Side chains at the interface of a minibinder and a prolyl isomerase

A phenylalanine stands between two histidines in a loop near the C terminus of a peptidyl-prolyl cis-trans isomerase from Fusobacteriaceae. Its ring is part of the site covered by a 71-residue minibinder. All structures and outcomes described here are computed, and none has been checked by experiment.

Target sequence: MKIGENKVVTLEYKVYDADTKELLEDTAELGPYFYIQGMGQFLPKIEAALDGKSKGYKTKIEIPMEEAYGDYDEELVEELTKADFADFDDIYEGMEFVVELEDGTEMISVITEIDGDKVYTDSNHPFSGRNLLFEVEVTDVREATDEELEHGHVHFHGFEDDEE

Starting binder: MKLRLLEIFKEIKKAKNKEELMKVFEKLIEEYKDKAGIFKYSEEFMEEAEKMNFKELKRFILYLIDIIFKR

Computed backbone of the complex, before any changes:
Amino acid sequence: MKIGENKVVTLEYKVYDADTKELLEDTAELGPYFYIQGMGQFLPKIEAALDGKSKGYKTKIEIPMEEAYGDYDEELVEELTKADFADFDDIYEGMEFVVELEDGTEMISVITEIDGDKVYTDSNHPFSGRNLLFEVEVTDVREATDEELEHGHVHFHGFEDDEE
Amino acid sequence: MKLRLLEIFKEIKKAKNKEELMKVFEKLIEEYKDKAGIFKYSEEFMEEAEKMNFKELKRFILYLIDIIFKR
Repeated sequence: MKIGENKVVTLEYKVYDADTKELLEDTAELGPYFYIQGMGQFLPKIEAALDGKSKGYKTKIEIPMEEAYGDYDEELVEELTKADFADFDDIYEGMEFVVELEDGTEMISVITEIDGDKVYTDSNHPFSGRNLLFEVEVTDVREATDEELEHGHVHFHGFEDDEE
Repeated sequence: MKLRLLEIFKEIKKAKNKEELMKVFEKLIEEYKDKAGIFKYSEEFMEEAEKMNFKELKRFILYLIDIIFKR
């Protein structure tokens, strides 16, 4: 079966920083990646490279940061104080937390440094400012169900329920 | 600006089995059940998650995080 509009595609991949060669993510650790082709669910350059391909296809795809997670944004780095964290029982470098802005927007942030009363935080996506190299394998291709198309997401039940 | 403790990525990494991941999943759903996009499907998400294996559930939780936080 060929990848095309309304097909559910299953991938195994590794993604690297294309410049430093650092391994950033591996589906062997996070589980297989599933998406519906033609719904903009994965990076557009990956969807384009896989269109018309079949199970067993392998490729390497370079994605410039502008087509991935964008530039690193220095405005998402903030200097807060320990008083801002007064409701937390404890804080430490590497601690994750959520920032809610006045308009209700929420971001995941990380404490990057604690220096006396100063607490430095970073709300950038971990892949921001990186050119990416994906090593991808197509491991399955199937028709999406009418329910999957209506809801706009993959139902794992449709993959595994037919096993006896 | 309001700050809230939520160590979701660390909890995912610490989970050793589906039971522990289900606790992470349930925490995420409870925290965001009043958000419009996710609430349309919360009962279906619970039913689907119960049928998933460990890796499928991990991928599903990561998918929901991407939607909730527009990542």

That phenylalanine is target F156. The binder's third and fourth helices meet its histidine-rich surroundings, and the fourth also lies against target residues 28 to 33. Elsewhere, the binder's N-terminal strand pairs with the target strand carrying V98 and E100. Each variant is made from, and compared with, the best design so far, called the template.

The change F60M, in the binder's fourth helix, is expected to hurt greatly. Methionine still touches target F156, but offers a flexible chain in place of a flat ring. Farther away, binder E7, I8 and F9 lose hydrogen bonds to target Y92 and E96, which the local contact does not readily explain.

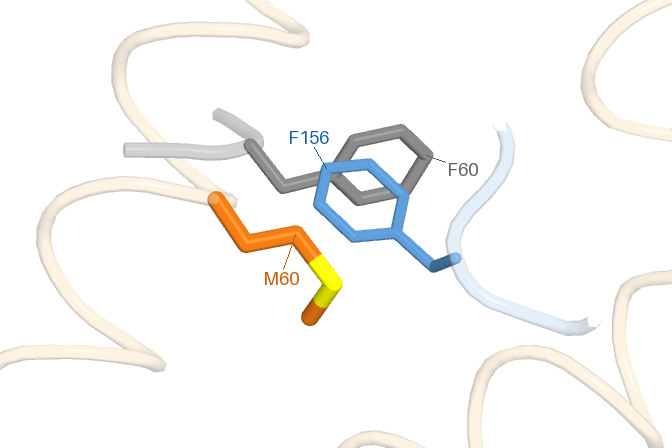
F60M beside target F156, with the old side chain gray, the new one orange and target residues blue. In every panel, a dashed line is a polar contact in that particular model; a bond that most other predictions lack is treated as absent in the text.

With L5P, in the binder's strand, predicted binding is about the same. Leucine rests against target F88 and M95, whereas proline reaches only F88, and binder K10 loses a hydrogen bond to the backbone of target G94. These lost contacts appear dispensable, but the template keeps its leucine.

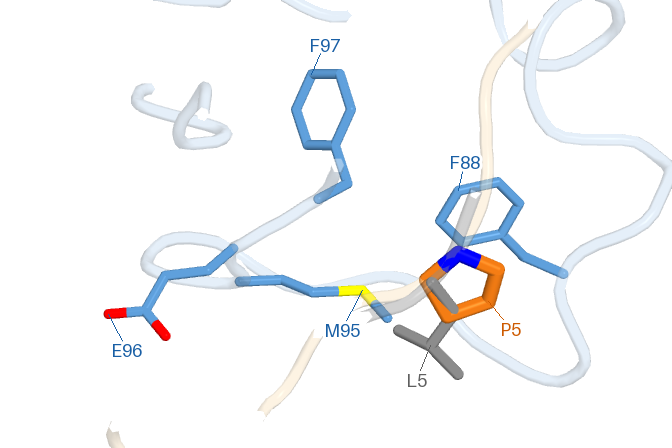
L5P with target F88, M95, E96 and F97.

R4Y+L5W+F9R is predicted to bind far worse, and cannot be placed reliably on the target. In the template, binder R4 forms a salt bridge with target E106, L5 lies against hydrophobic side chains, and F9, in the first helix, covers target E96 and I108. Losing the bridge, crowding the strand or charging a nonpolar contact could each be responsible.

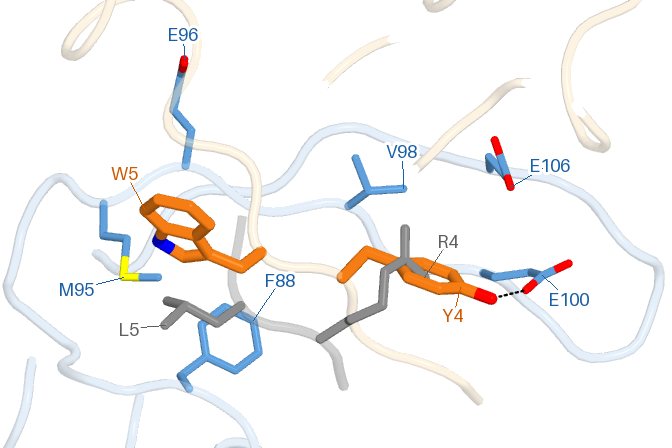
R4Y and L5W with target F88, M95, V98 and E106.

I8Q+E48T+E56W is also expected to hurt badly. The original binder residues are widely spread: the I8 backbone bonds to target E96, E48 bonds to target H155, and E56 leans on target F156. Tryptophan may be too large for that last site, but without a dependable model of the complex this is conjecture.

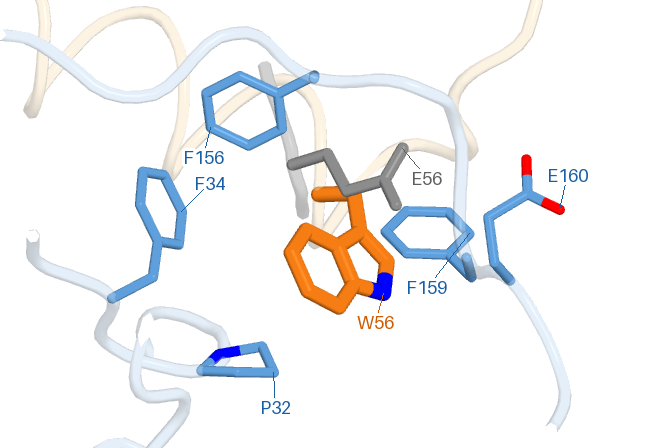
E56W with target P32, F34, F156 and F159.

E56Q, in the fourth helix, makes little difference to predicted binding. Glutamine has nearly the shape of glutamate without its charge, and no longer stays in touch with target F156. Neither the charge nor that contact seems essential. The starting design remains the template.

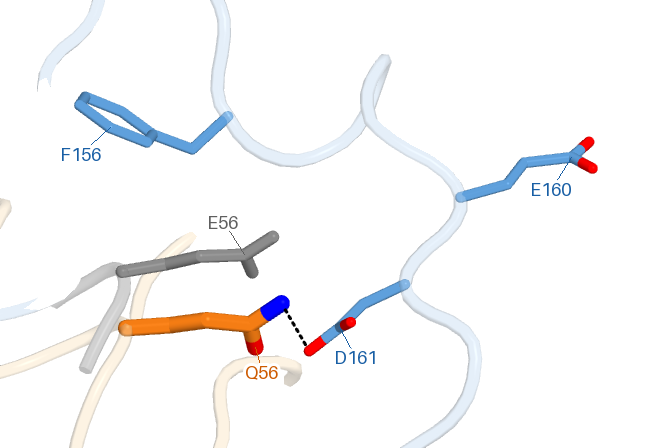
E56Q near target F156, E160 and D161.

L6F+F39K+I68L is predicted to bind better and becomes the template. Just past the binder's strand, L6 touches only target V98, while F6 spreads across E96, F97, V98 and I108 and makes a backbone hydrogen bond to E96. Binder K39 has no lasting target contact, and L68 only grazes target E106.

Elsewhere, binder E44 gains a hydrogen bond to target H151 and K70 pairs its backbone with target E106, although F60 leaves target F156. A broader side chain on the target's sheet, with extended strand pairing, is a plausible source of the gain, but no variant separates the three changes.

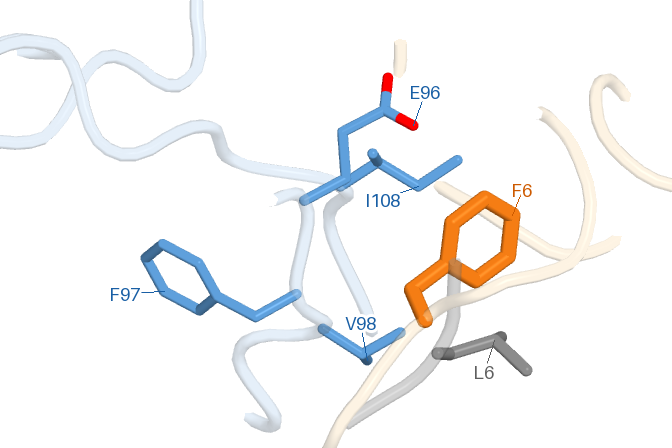
L6F with target E96, F97, V98 and I108.

For K10W+K51S+R59Y, the prediction is worse binding. Binder W10 loses the lysine's hydrogen bond to target Y92, and the short S51 no longer reaches target H157. Y59 keeps target Y33 and trades L30 and G31 for F34 and F156, while neighboring binder K58 releases target E29 and L30. The tyrosine's new contacts apparently do not repay the combined losses.

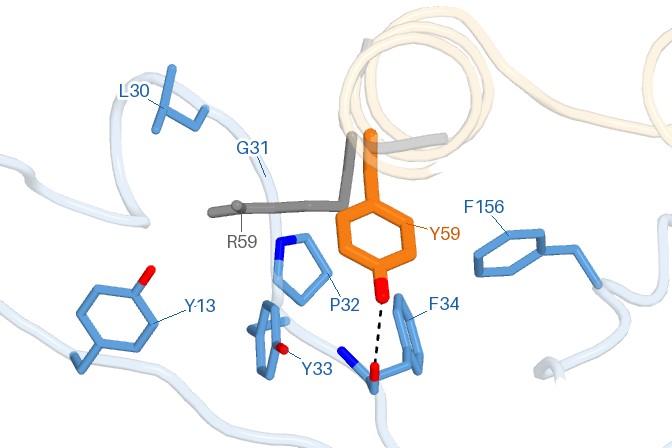
R59Y with target L30, G31, Y33, F34 and F156.

Y63Q, in the fourth helix, is expected to help. Tyrosine merely brushes target H153, whereas glutamine settles against target Y33 and F34 and hydrogen-bonds to the F34 backbone. Binder R59 also gains packing against target G31 and P32. A slim, flexible amide probably reaches a backbone group that the rigid ring cannot. Q63 joins the template.

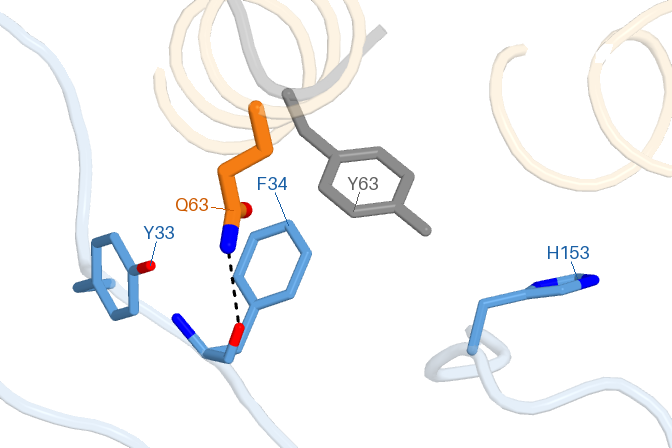
Y63Q with target Y33, F34 and H153.

E48R+E56P+R71V is predicted to bind much worse. Binder R48 still touches target H155, but position 56 moves from target F156 to F159. At the binder's tail, V71 loses target H125 and K70 loses its backbone pairing with target E106. Proline, lacking a backbone NH, may disturb the fourth helix, though the loosened tail is an equally reasonable explanation.

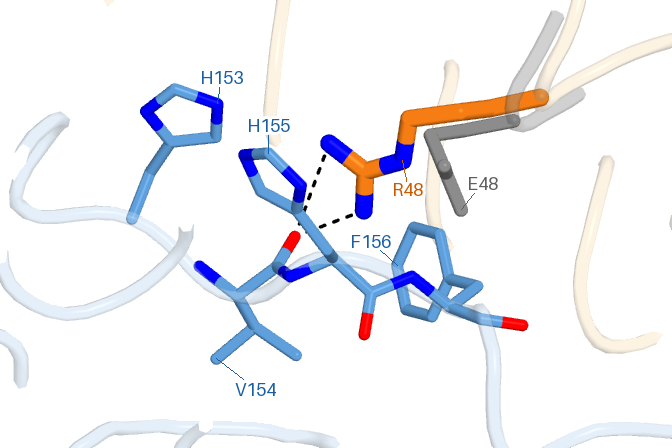
E48R with target H153, V154, H155 and F156.

The single change F69N is expected to hurt severely, and leaves no trustworthy arrangement of the complex. From the binder's C-terminal loop, F69 lies across target V98, E106, M107 and I108. Small, polar asparagine is poorly suited to cover this largely hydrophobic patch, suggesting that the ring serves as an anchor.

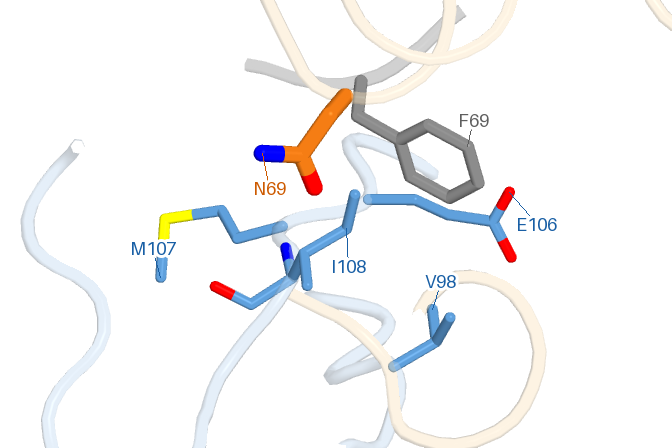
F69N laid onto the template's pose, with target V98, E106, M107 and I108.

F45W, in the third helix, is predicted to be roughly neutral. Tryptophan preserves the packing against target H153 and adds a hydrogen bond to it. An extra bond need not be a net gain, since both partners could otherwise bond to water. The template retains F45.

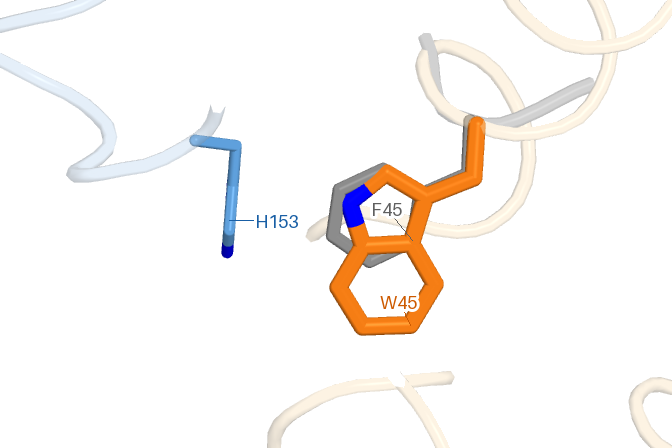
F45W beside target H153.

Far worse binding is predicted for K51H+R59I+F69L. In the template, binder R59 forms a salt bridge with target E25, bonds to the backbone of L30 and G31, and lies along G31 through F34. Isoleucine, short and uncharged, retains only F34. Meanwhile binder H51 loses target G158 and L69 loses target M107. The arginine is the most conspicuous loss, though its share is not isolated.

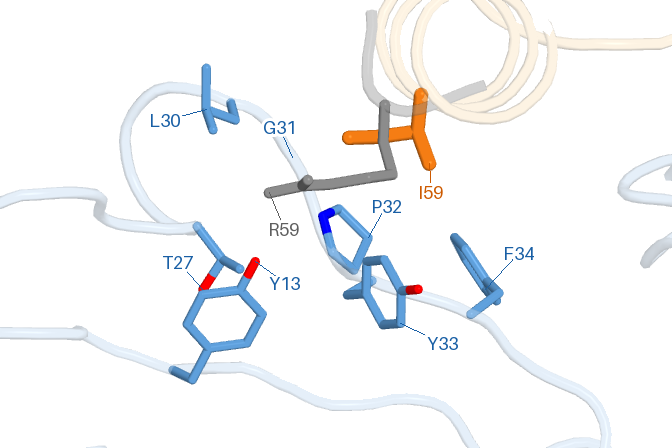
R59I with target L30, G31, P32, Y33 and F34.

Y41T+F45L+Q63V is expected to hurt a great deal. All three binder positions fall out of steady contact: 41 with target H151, 45 with H153, and 63 with Y33 and F34. Smaller side chains presumably fall short of the histidines, and the valine side chain cannot hydrogen-bond. New salt bridges from binder R4 and K35 to target E100 and E106 do not compensate.

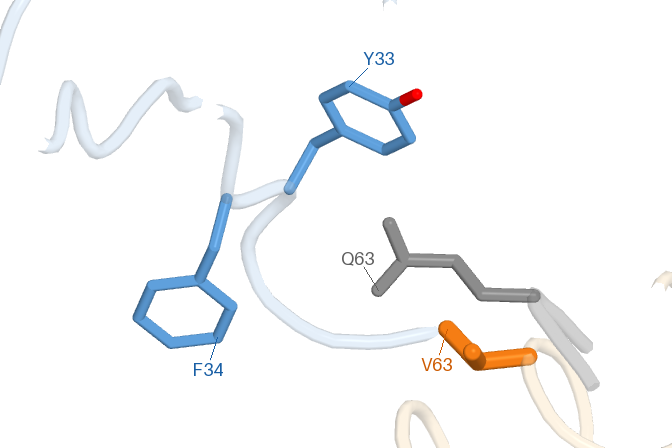
Q63V with target Y33 and F34.

R4K+R59Q+Q63W is predicted to bind far worse, with no convincing placement on the target. Lysine keeps the charge that binder R4 presents to target E106, but Q59 cannot form a salt bridge with target E25, and W63 puts a bulky ring where an amide meets the target backbone. Any of these changes may contribute.

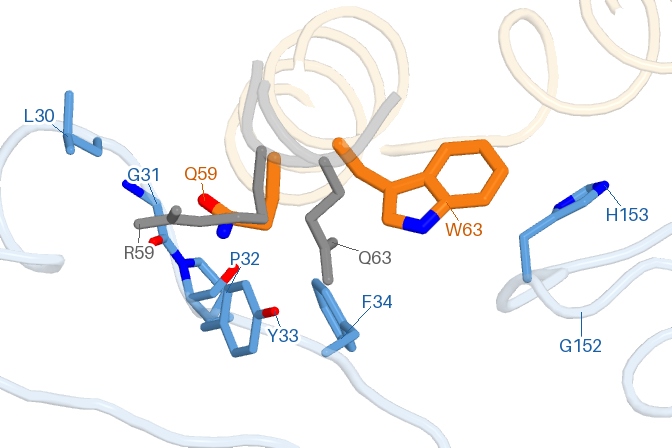
R59Q and Q63W with target L30 through F34 and H153.

M52A, in the loop between the third and fourth helices, leaves predicted binding essentially level. Even alanine touches target F156, and binder E48 now leans on that ring too, so the long methionine seems unnecessary. With no clear gain, the change is not carried forward.

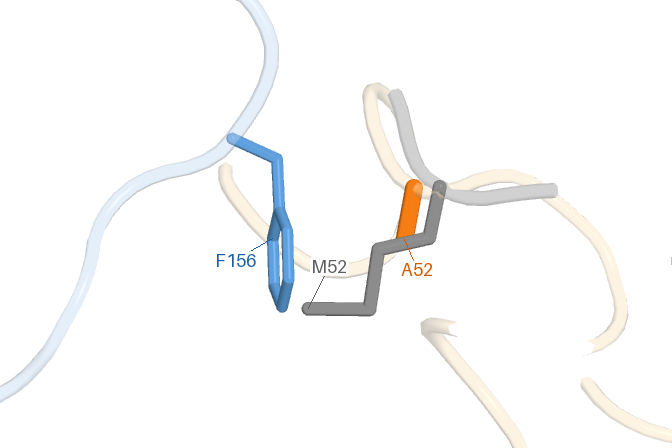
M52A beside target F156.

K2Q+R4A+K51H is expected to hurt sharply. In the template, binder residues 2 and 4 pair with the backbone of target E100 and V98, respectively. Now Q2 pairs with V98 and A4 has no stable partner, so the strand has slipped by two residues. Binder M1 and L3 lose packing, and H51 loses target H157. The salt bridge from R4 to target E106 may help hold the strand in register.

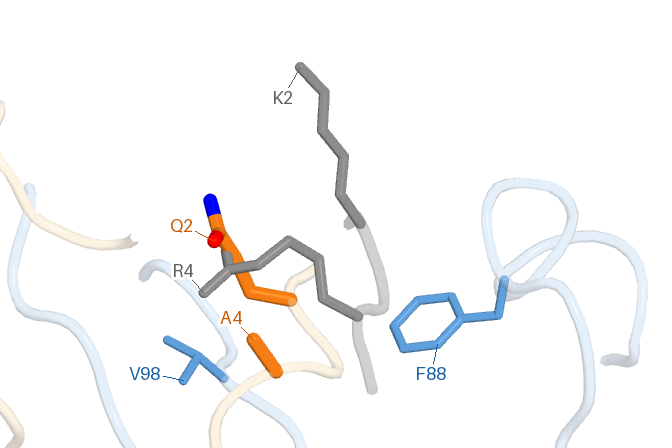
K2Q and R4A with target F88 and V98, the old binder laid onto the new pose.

E48N, in the third helix, is predicted to bind better and is kept. Here glutamate simply rests on target H155. Asparagine preserves that contact and adds hydrogen bonds to the backbone on either side, at V154 and F156. Its amide can donate as well as accept, which probably suits this loop better than a carboxylate. Binder Y41 also gains target H153, while Y32 and Q63 give up some packing.

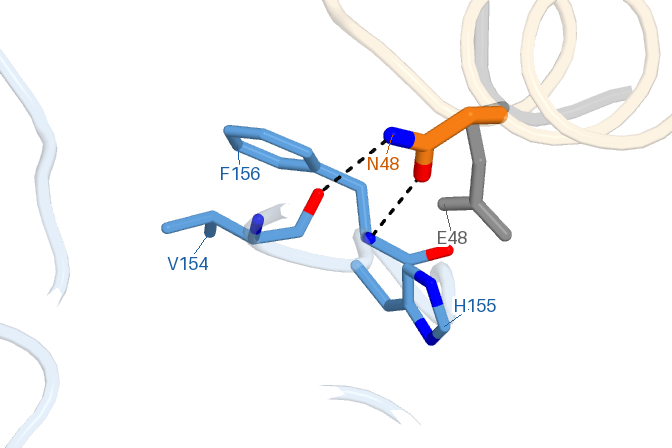
E48N with target V154, H155 and F156.

The best design overall carries L6F+F39K+E48N+Y63Q+I68L. It is predicted to bind far better than the starting design, and its interface is modelled with confidence.

Final binder: MKLRLFEIFKEIKKAKNKEELMKVFEKLIEEYKDKAGIKKYSEEFMENAEKMNFKELKRFILQLIDILFKR

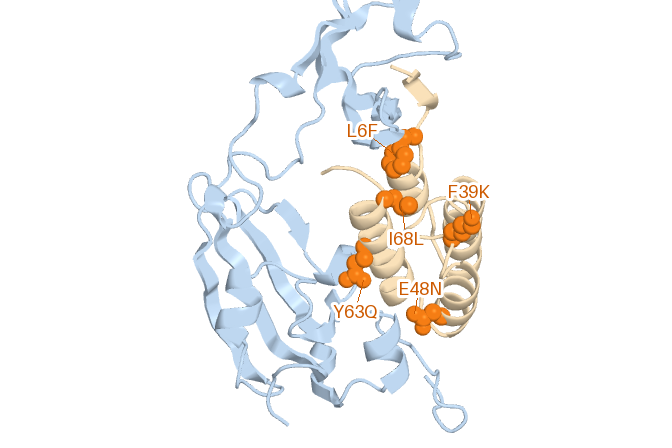
The final complex, with the target pale blue, the binder pale orange and side chains that differ from the start as orange spheres.

Against the target's sheet, the predictions favor a binder strand paired in register with E96, V98 and E100, with hydrophobic L3 beside it and R4 facing target E106. They also favor phenylalanines over target V98 and I108. The evidence is direct for binder F69, while F6 arrives together with other changes.

Along the binder's helices, the predictions favor amides at 48 and 63 that bond to the target's backbone, and phenylalanine over methionine at 60. Combined changes suggest keeping the long, positive R59 near target E25 and L30 through F34, and aromatic rings at 41 and 45 against target H151 and H153. Binder positions 5, 45, 52 and 56 each tolerate a substitution. The things to avoid are a small polar residue at 69, a bulky ring or short nonpolar side chain at 63, and changes that shift the strand or release the tail.